Designing a nanobody against a Kingella gp18 domain protein

The surface covered by this nanobody comprised an N-terminal loop, an exposed strand and a small helical patch, mixing hydrophobic side chains with acidic ones. It belonged to the cyanophage baseplate Pam3 plug gp18 domain-containing protein from Kingella.

Target sequence: MLALTLADANDFVIEAELDGAEYALHFAWNDENSYWALGLENADGVMQFEGLRICPNVDILAGLRYLDVPQGVLFCDGEPDRMAFVDERAQMIYAGADDVFV

Starting nanobody: QVQLQESGGGLVQAGGSLRLSCAASERIIKTYSIGWFRQAPGREREFLAQIDSDGKIKYYAESVKDRTTISRDNAKNTVYLEMNNLNADDTGIYFCAAQESGSAFRLENVDYWGQGTQVTVSS

Predicted starting complex, target first:
């Protein structure tokens, strides 16, 4: 499992190697509706999706695996308000295809 | 005792490219996240990019992501910042910074600062 440490900013990008491939995760705070929006670029820099609302404790990539996205599970542990990641009340976690959940 | 040392600043033409180096002690390169901030005259320090201690995760300010690359060379104990398509707004002092891994990337969490290197972009 990989835990992502997020920046104290309204907009930022994380480049991470997930299951041996590079992805770019775009985080943008939607101040009007108070949620974090997620976008993802594949290794070629092609945006696969954007503007996806991050909700807690769900498989964020469910229903998106027809795109060029990681095959594991990306989820948010905790409620993702504006300061939750900085305050460590929430955490973005990636569980790879080879992870054992026993 | 100098923990972080920047190099590679100077005068650059608009549209040009820049490669800055941050030499760090072996202890810092192995255990800290290392990144770059910049400060334009009359403005606050601005986060640009950061790379974690094992190099697997890189972080970028959205505004510079499309023209900026951060990388590390563990054999040389050095972190690099490359920026392309420079313009006058890129003029400022560029600082290397180190903070503990697992902490949010913010000014209050920086444990070590370099002395800074001036970058000036001319038209």
């Amino acid at each position: 499992m990989l835990a992502l440490t997020l920046a104290d900013a309204n907009d930022f990008v994380i480049e991470a190697e997930l299951d041996g491939a590079e992805y770019a995760l775009h985080f943008a705070w939607n101040d009007e509706n108070s949620y974090w929006a997620l976008g993802l670029e594949n290794a070629d820099g092609v945006m696969q999706f954007e503007g996806l609302r991050i909700c807690p404790n769900v498989d964020i990539l469910a229903g998106l695996r027809y795109l060029d996205v990681p095959q594991g599970v990306l989820f948010c542990d905790g409620e993702p308000d504006r300061m939750a990641f900085v305050d460590e009340r929430a955490q973005m976690i990636y569980a790879g295809a080879d992870d054992v959940f026993v | 005792q100098v923990q972080l040392q920047e190099s590679g600043g100077g005068l650059v033409q608009a549209g040009g490219s820049l490669r800055l180096s941050c030499a760090a002690s072996e202890r810092i390169i192995k255990t800290y996240s290392i990144g770059w901030f910049r400060q334009a005259p009359g403005r606050e320090r601005e986060f640009l990019a950061q790379i974690d201690s094992d190099g697997k995760i890189k972080y970028y300010a959205e505004s510079v992501k499309d023209r900026t690359t951060i990388s590390r060379d563990n054999a040389k104990n050095t972190v690099y910042l490359e920026m392309n398509n420079l313009n006058a707004d890129d003029t400022g002092i560029y600082f290397c910074a180190a903070q503990e891994s697992g902490s949010a990337f913010r000014l209050e969490n920086v444990d070590y600062w370099g002395q800074g290197t001036q970058v000036t972009v001319s038209s």

All structures and binding effects described here were predicted by computation, not measured. Residues are numbered sequentially along each chain, not by an antibody scheme.

At the start, binder Lys58 in CDR2 and Tyr60 in the framework paired their backbones with the target strand at Glu15 and Val13. In CDR3, Ala104, Phe105 and Arg106 covered target Ala7, Asp8 and Val86. Each mutant was built on and compared with the current lead, initially this design.

The first mutant changed Gly102 to Gln and Ser103 to Glu in CDR3, and was predicted to bind far worse. Both original residues had grazed target Thr5, and the glycine also Glu88. The mutant could not be placed reliably, so crowding or repulsion between acids remained conjecture.

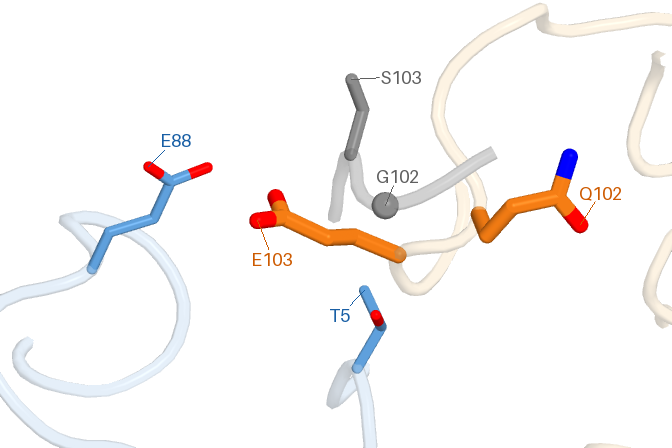
Gly102 to Gln and Ser103 to Glu, overlaid on the earlier pose near target Thr5 and Glu88, with old side chains gray, new ones orange and target residues blue. Dashes in these pictures mark polar contacts in a single prediction; the text follows the consensus of the predictions, so the two can differ.

Changing Ile57 to Tyr and Lys58 to Tyr in CDR2 was predicted to be strongly deleterious. Ile57 had rested against target Leu2, beside the backbone pairing of Lys58. Two large rings may have fitted poorly there, but no dependable model of the complex emerged.

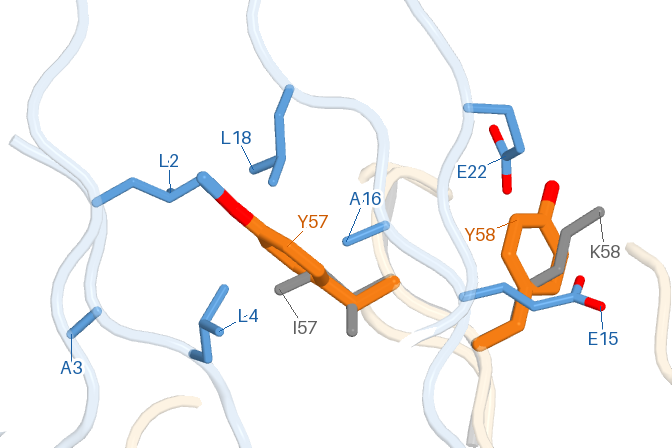
Ile57 to Tyr and Lys58 to Tyr near target Leu2, Leu4, Glu15 and Glu22.

With Ile57 to Glu and Phe105 to Tyr, the nanobody was expected to be a weaker binder. The original side chains had touched target Leu2 and Ala7, respectively. Added polarity may have suited these nonpolar partners badly, although the mutant's position was uncertain.

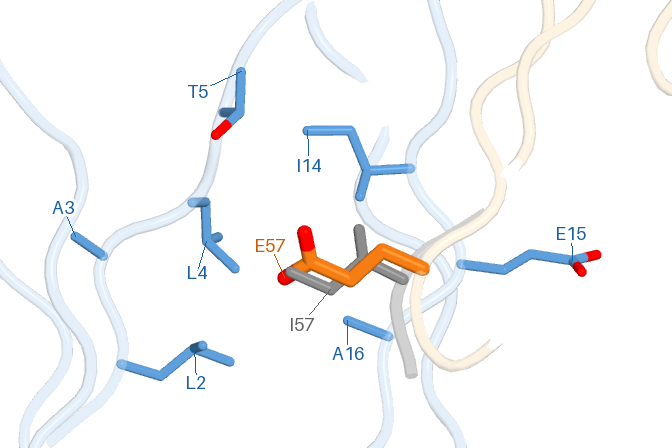
Ile57 to Glu near target Leu2, Leu4 and Ile14.

Tyr59 to Val in CDR2 was predicted to be beneficial, and this mutant became the current lead. Tyrosine had lain against target Thr5 and Ile14 and hydrogen-bonded to the Thr5 backbone. Valine gave up that bond and nestled against Phe12 and Ile14, suggesting that a compact hydrophobic group suited the strand. Elsewhere, binder Phe47 met target Ala7, and binder Ser103 hydrogen-bonded to Glu88.

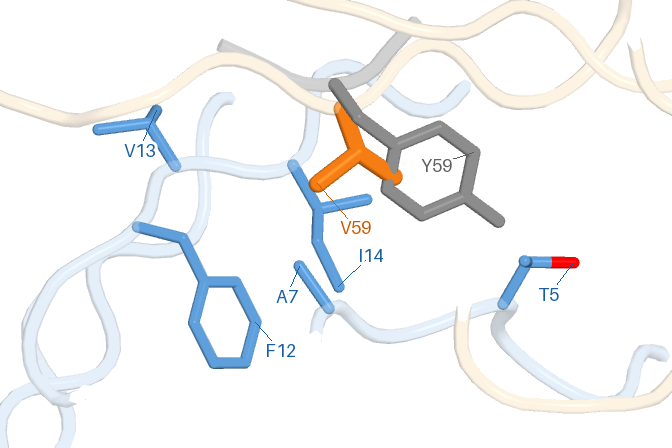
Tyr59 to Val near target Thr5, Phe12 and Ile14.

Changing binder Ile57 to Ser was predicted to be harmful. Isoleucine now contacted target Leu2 and Leu4, whereas serine only brushed Thr5, Ile14 and Glu15. Lost hydrophobic contact was a likely cause, though CDR3 also rearranged, with Arg106 moving its salt bridge from target Asp8 to Asp87.

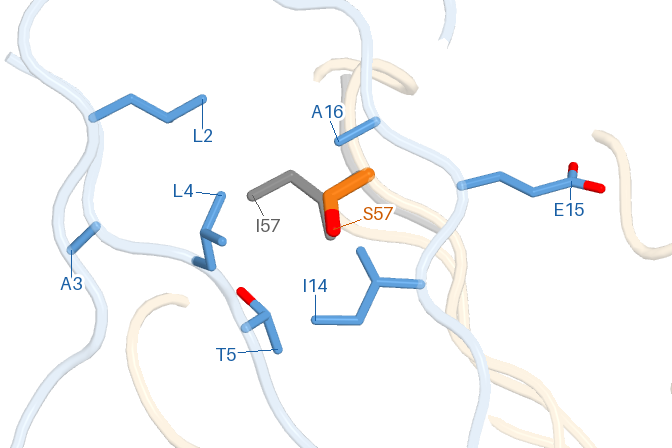
Ile57 to Ser near target Leu2, Leu4 and Thr5.

The mutant combining Val59 to Met and Phe105 to Leu was predicted to bind much worse. Val59 had sat against target Phe12 and Ile14, while the Phe105 backbone had bonded to Leu6 and Asp8. Both replacements were hydrophobic, and without a trustworthy structure the decline went unexplained.

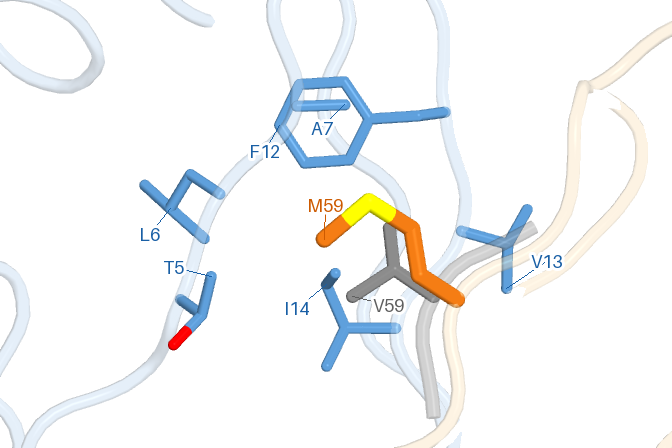
Val59 to Met near target Thr5, Phe12 and Ile14.

Ile57 to Tyr with Ala104 to Tyr was expected to give a far weaker binder. The original residues had met target Leu2 and Leu4, and Val86, respectively. The rings may have been too bulky, but the binding arrangement was too uncertain to tell.

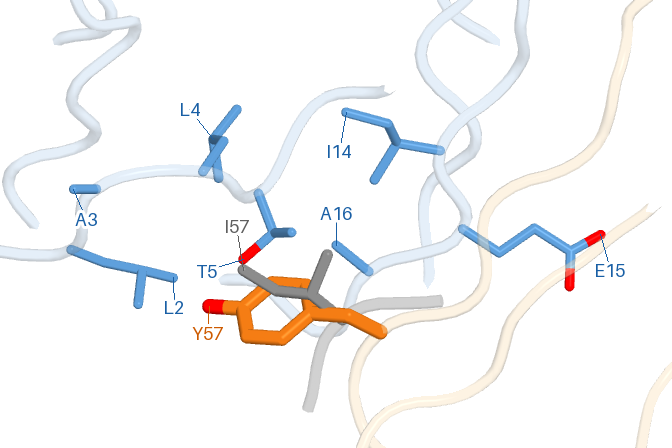
Ile57 to Tyr near target Leu2, Leu4 and Ala16.

In CDR3, Ser103 to Tyr with Arg106 to Gln was predicted to be deleterious. Tyrosine leaned on target Glu88 in place of serine's hydrogen bond. Glutamine kept arginine's contact with target Val86 but, being uncharged, lost the salt bridge to Asp8. Either polar loss could have mattered.

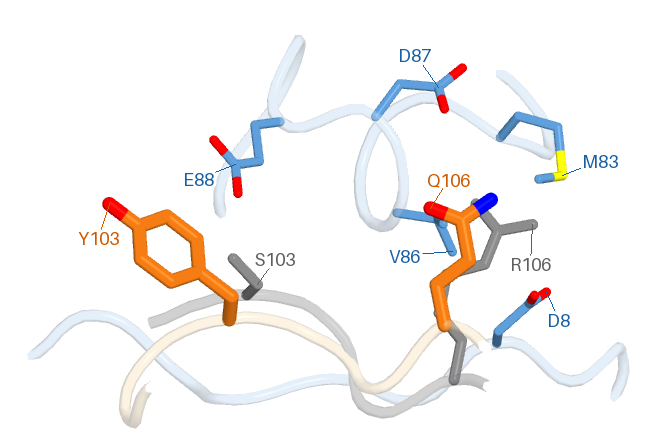
Ser103 to Tyr and Arg106 to Gln near target Asp8, Val86 and Glu88.

The mutant carrying Lys58 to Arg and Phe105 to Trp was predicted to bind far better, and became the current lead. Arginine kept the backbone pairing with target Glu15, lay against that residue and added salt bridges to Glu15 and Glu22. Tryptophan retained the backbone bonds to target Leu6 and Asp8 and added contact with Ala7. Binder Tyr60 also gained a hydrogen bond to Glu15. This comparison could not divide the credit between the substitutions.

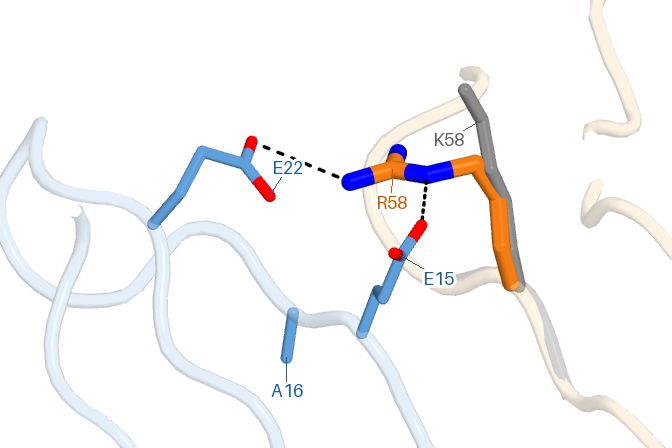
Lys58 to Arg near target Glu15, Ala16 and Glu22.

Binder Ile57 to Leu was predicted to be neutral and was not carried forward. Leucine preserved the contacts with target Leu2 and Leu4 and also reached Thr5 and Ala16. Either isomer apparently satisfied this hydrophobic patch.

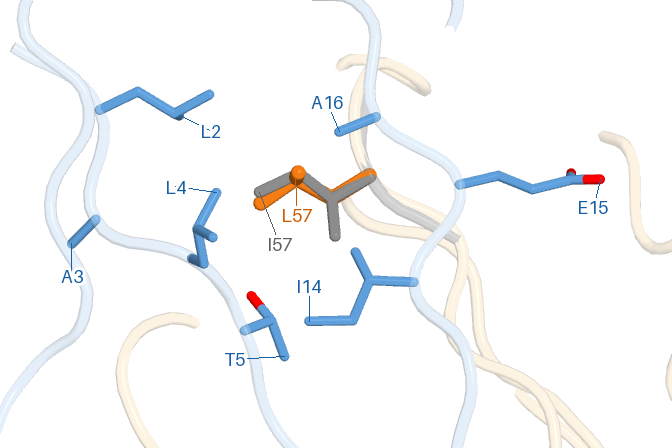
Ile57 to Leu near target Leu2, Leu4, Thr5 and Ala16.

Asp52 to Asn in CDR2 with Trp105 to Asn in CDR3 was predicted to be helpful, and both entered the current lead. Position 52 lost its hydrogen bond to target Thr5 and had no stable partner left. Asn105 bonded to the target Asp8 backbone, replacing tryptophan's backbone pairing and Ala7 contact. Binder Lys56 gained contact with target Glu17, and binder Ser103 traded Glu88 for Ala7 and Val86. Since both substituted sites shed contacts, the benefit may have come from this wider resettling.

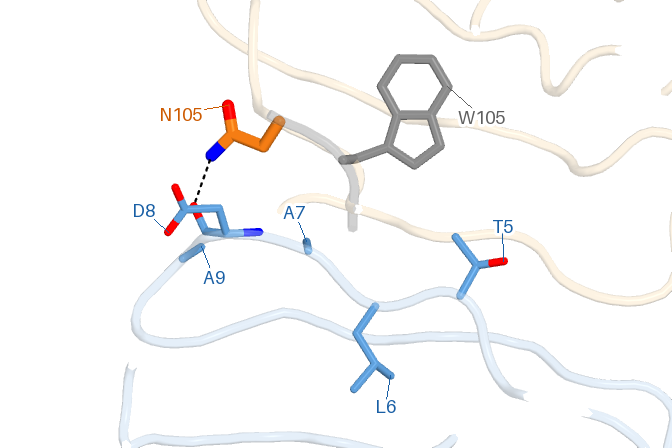
Trp105 to Asn near target Leu6, Ala7 and Asp8.

Changing binder Asn105 to Phe, the starting residue, was predicted to be very harmful. The bond to target Asp8 gave way to backbone pairing with Leu6, and the recently gained Lys56 contact with target Glu17 and Ser103 contact with Ala7 disappeared. This single substitution suggested that asparagine helped sustain the new arrangement.

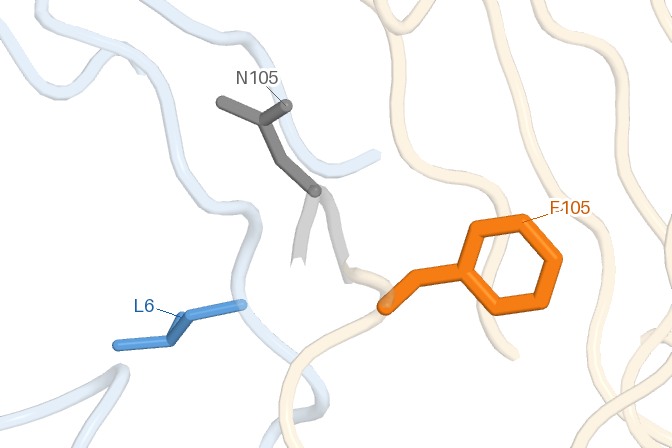
Asn105 to Phe near target Leu6, with the old binder overlaid on the new pose.

Binder Arg58 to Lys was predicted to be harmless, with no gain either, so arginine stayed. Lysine kept the backbone pairing with target Glu15 but lost the salt bridges to Glu15 and Glu22. Those bridges apparently added little in this background, perhaps because exposed charges interact well with water anyway.

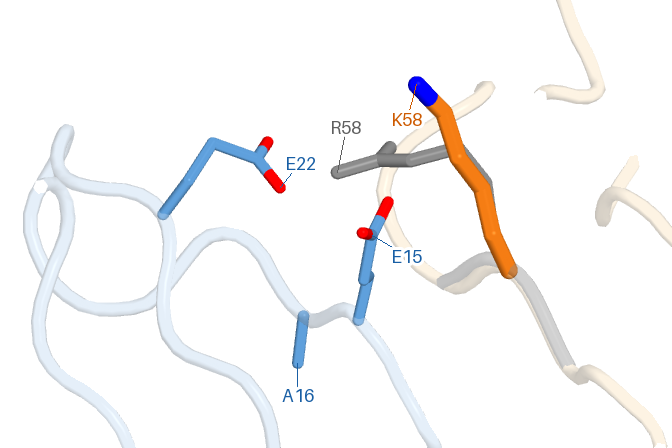
Arg58 to Lys near target Glu15, Ala16 and Glu22.

With Arg58 to Ser and Arg106 to Ser, the nanobody was expected to be a much weaker binder. Ser58 retained only the backbone pairing with target Glu15. Ser106 lost target Val86 and the Asp8 salt bridge, scarcely reaching that acid. Because the bridges at 58 had seemed dispensable, suspicion fell on 106, although serine at 58 was never tested alone.

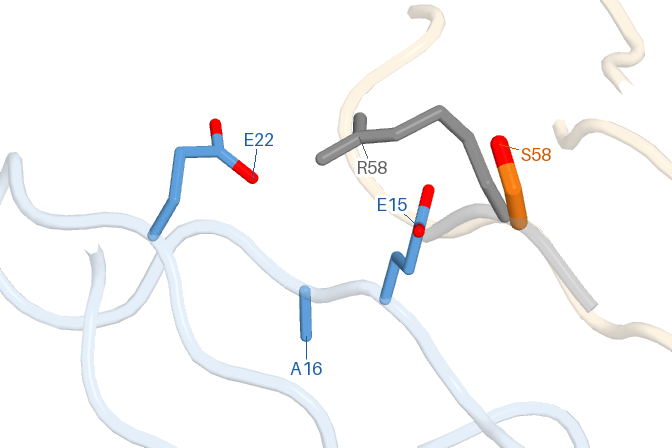
Arg58 to Ser near target Glu15, Ala16 and Glu22.

Gly102 to Ser in CDR3 was predicted to be strongly deleterious. Glycine had skimmed target Thr5 and Glu88, and serine only skimmed Glu88 and Gln91. Contacts shifted elsewhere, however: despite some gains, binder Tyr60 lost its hydrogen bond to target Glu15, and binder Ser103 left Ala7. Glycine permits unusual backbone angles and may have been shaping the loop.

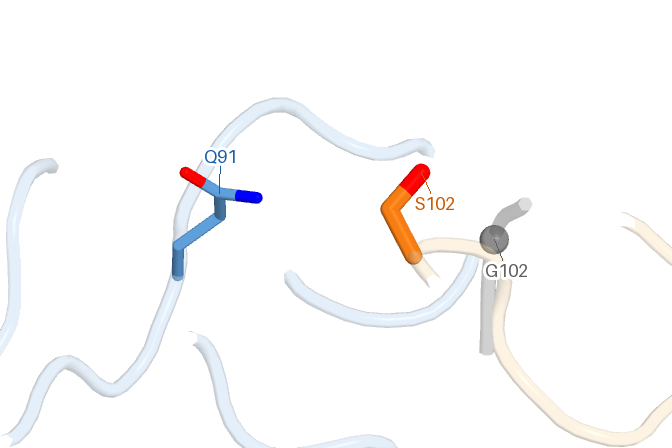
Gly102 to Ser near target Gln91, with the old binder overlaid on the new pose.

The mutant with Gln50 to Leu in CDR2 and Gly102 to Ala was predicted to bind far worse. Leucine firmed up a marginal contact with target Thr5, while alanine, like glycine, made only glancing contacts. Binder Lys65 lost its salt bridge to target Glu15, and binder Ser103 again left Ala7. This fitted a need for glycine, without clearing leucine.

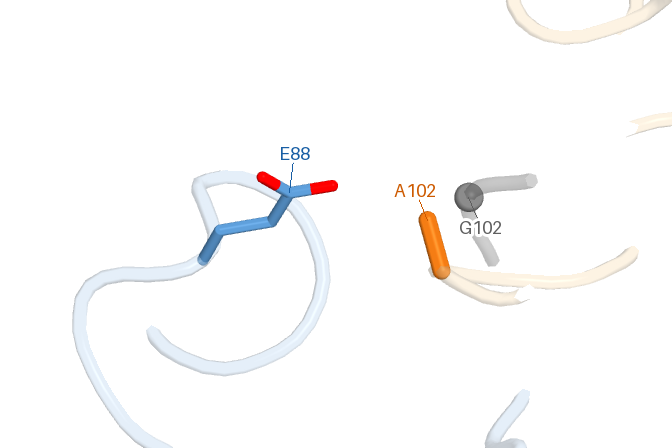
Gly102 to Ala near target Glu88.

In CDR2, Ile57 to Met with Arg58 to Tyr was predicted to be very harmful. Methionine still touched target Leu2 and Leu4, and tyrosine stayed against Glu15 without the salt bridges. Binder Lys56 lost its packing with target Glu17, and binder Tyr60 its bond to Glu15. Given the neutral lysine result, this disturbance along the strand seemed a likelier cause than the missing bridges alone.

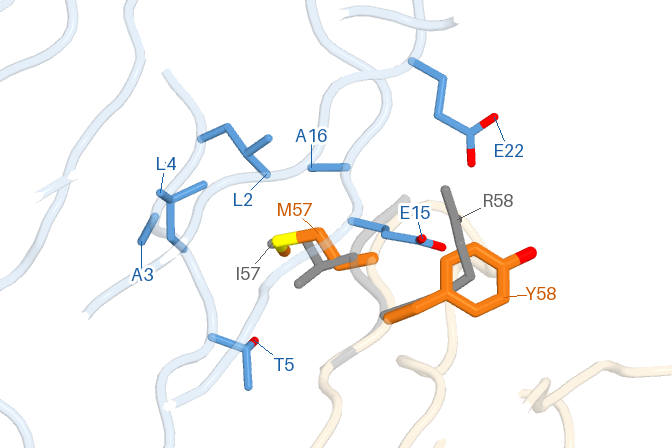
Ile57 to Met and Arg58 to Tyr near target Leu2, Leu4, Glu15 and Glu22.

Gly102 to Ser with Arg106 to Gly was expected to yield a far weaker binder. Ser102 just reached target Gln91, and Gly106 kept none of arginine's contacts with Asp8 and Val86. The serine alone had already carried a large predicted penalty, so the cost of removing arginine was unclear.

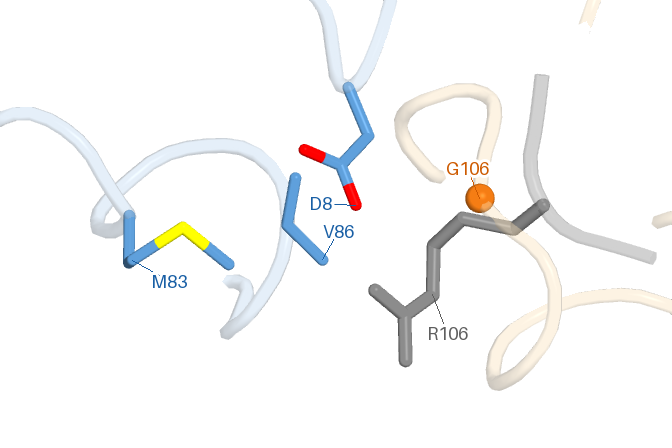
Arg106 to Gly near target Asp8, Met83 and Val86.

The mutant with Ala104 to Val and Asn105 to Leu was predicted to bind worse. Valine touched target Leu6, Ala7 and Val86, but alanine's backbone pairing with Leu6 and Asp8 passed to Leu105, replacing asparagine's bond. Binder Ser103 lost target Ala7 and Val86. The added hydrophobic bulk seemed to shift the loop into a less favorable alignment.

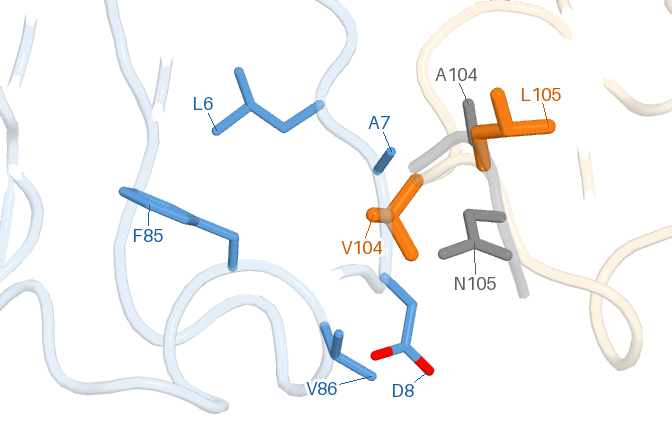
Ala104 to Val and Asn105 to Leu near target Leu6, Ala7, Asp8 and Val86, with the old binder overlaid on the new pose.

The best design overall carried Asp52 to Asn, Lys58 to Arg, Tyr59 to Val and Phe105 to Asn. It was predicted to bind far better than the start, with a confidently modelled interface.

Final sequence: QVQLQESGGGLVQAGGSLRLSCAASERIIKTYSIGWFRQAPGREREFLAQINSDGKIRVYAESVKDRTTISRDNAKNTVYLEMNNLNADDTGIYFCAAQESGSANRLENVDYWGQGTQVTVSS

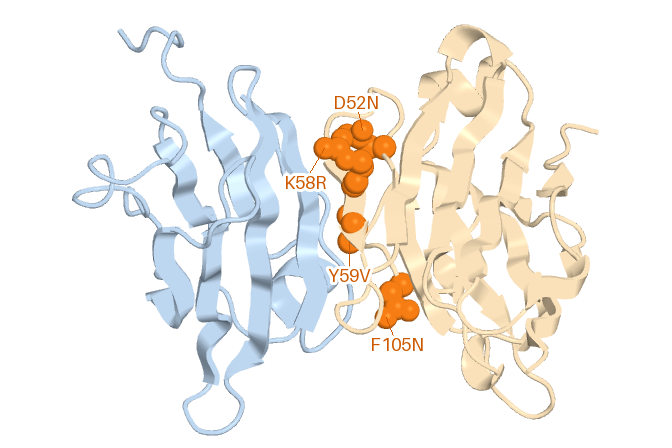
The whole final complex, with the target pale blue, the binder pale orange and side chains that differ from the start as orange spheres.

Along the target strand, the predictions favored backbone pairing of binder residues 56, 58 and 60 with Glu17, Glu15 and Val13, accompanied by framework Glu62 against target Asp11 and a salt bridge from binder Lys65 to Glu15. They favored isoleucine or leucine at 57 against target Leu2 and Leu4, arginine or lysine at 58, and compact valine at 59 against Ile14.

In CDR3, the predictions favored glycine at 102 and asparagine at 105, which bonded to the target Asp8 backbone. Evidence for small residues at 103 and 104, and for Arg106 against target Asp8 and Val86, came only from paired substitutions, and Asn52 was never isolated either. The clearest choices to avoid were serine at 57 or 102 and a return to phenylalanine at 105. More tentatively, the predictions disfavored tyrosine at 57, 58, 103 or 104, other side chains at 102, and removing the positive charge at 106.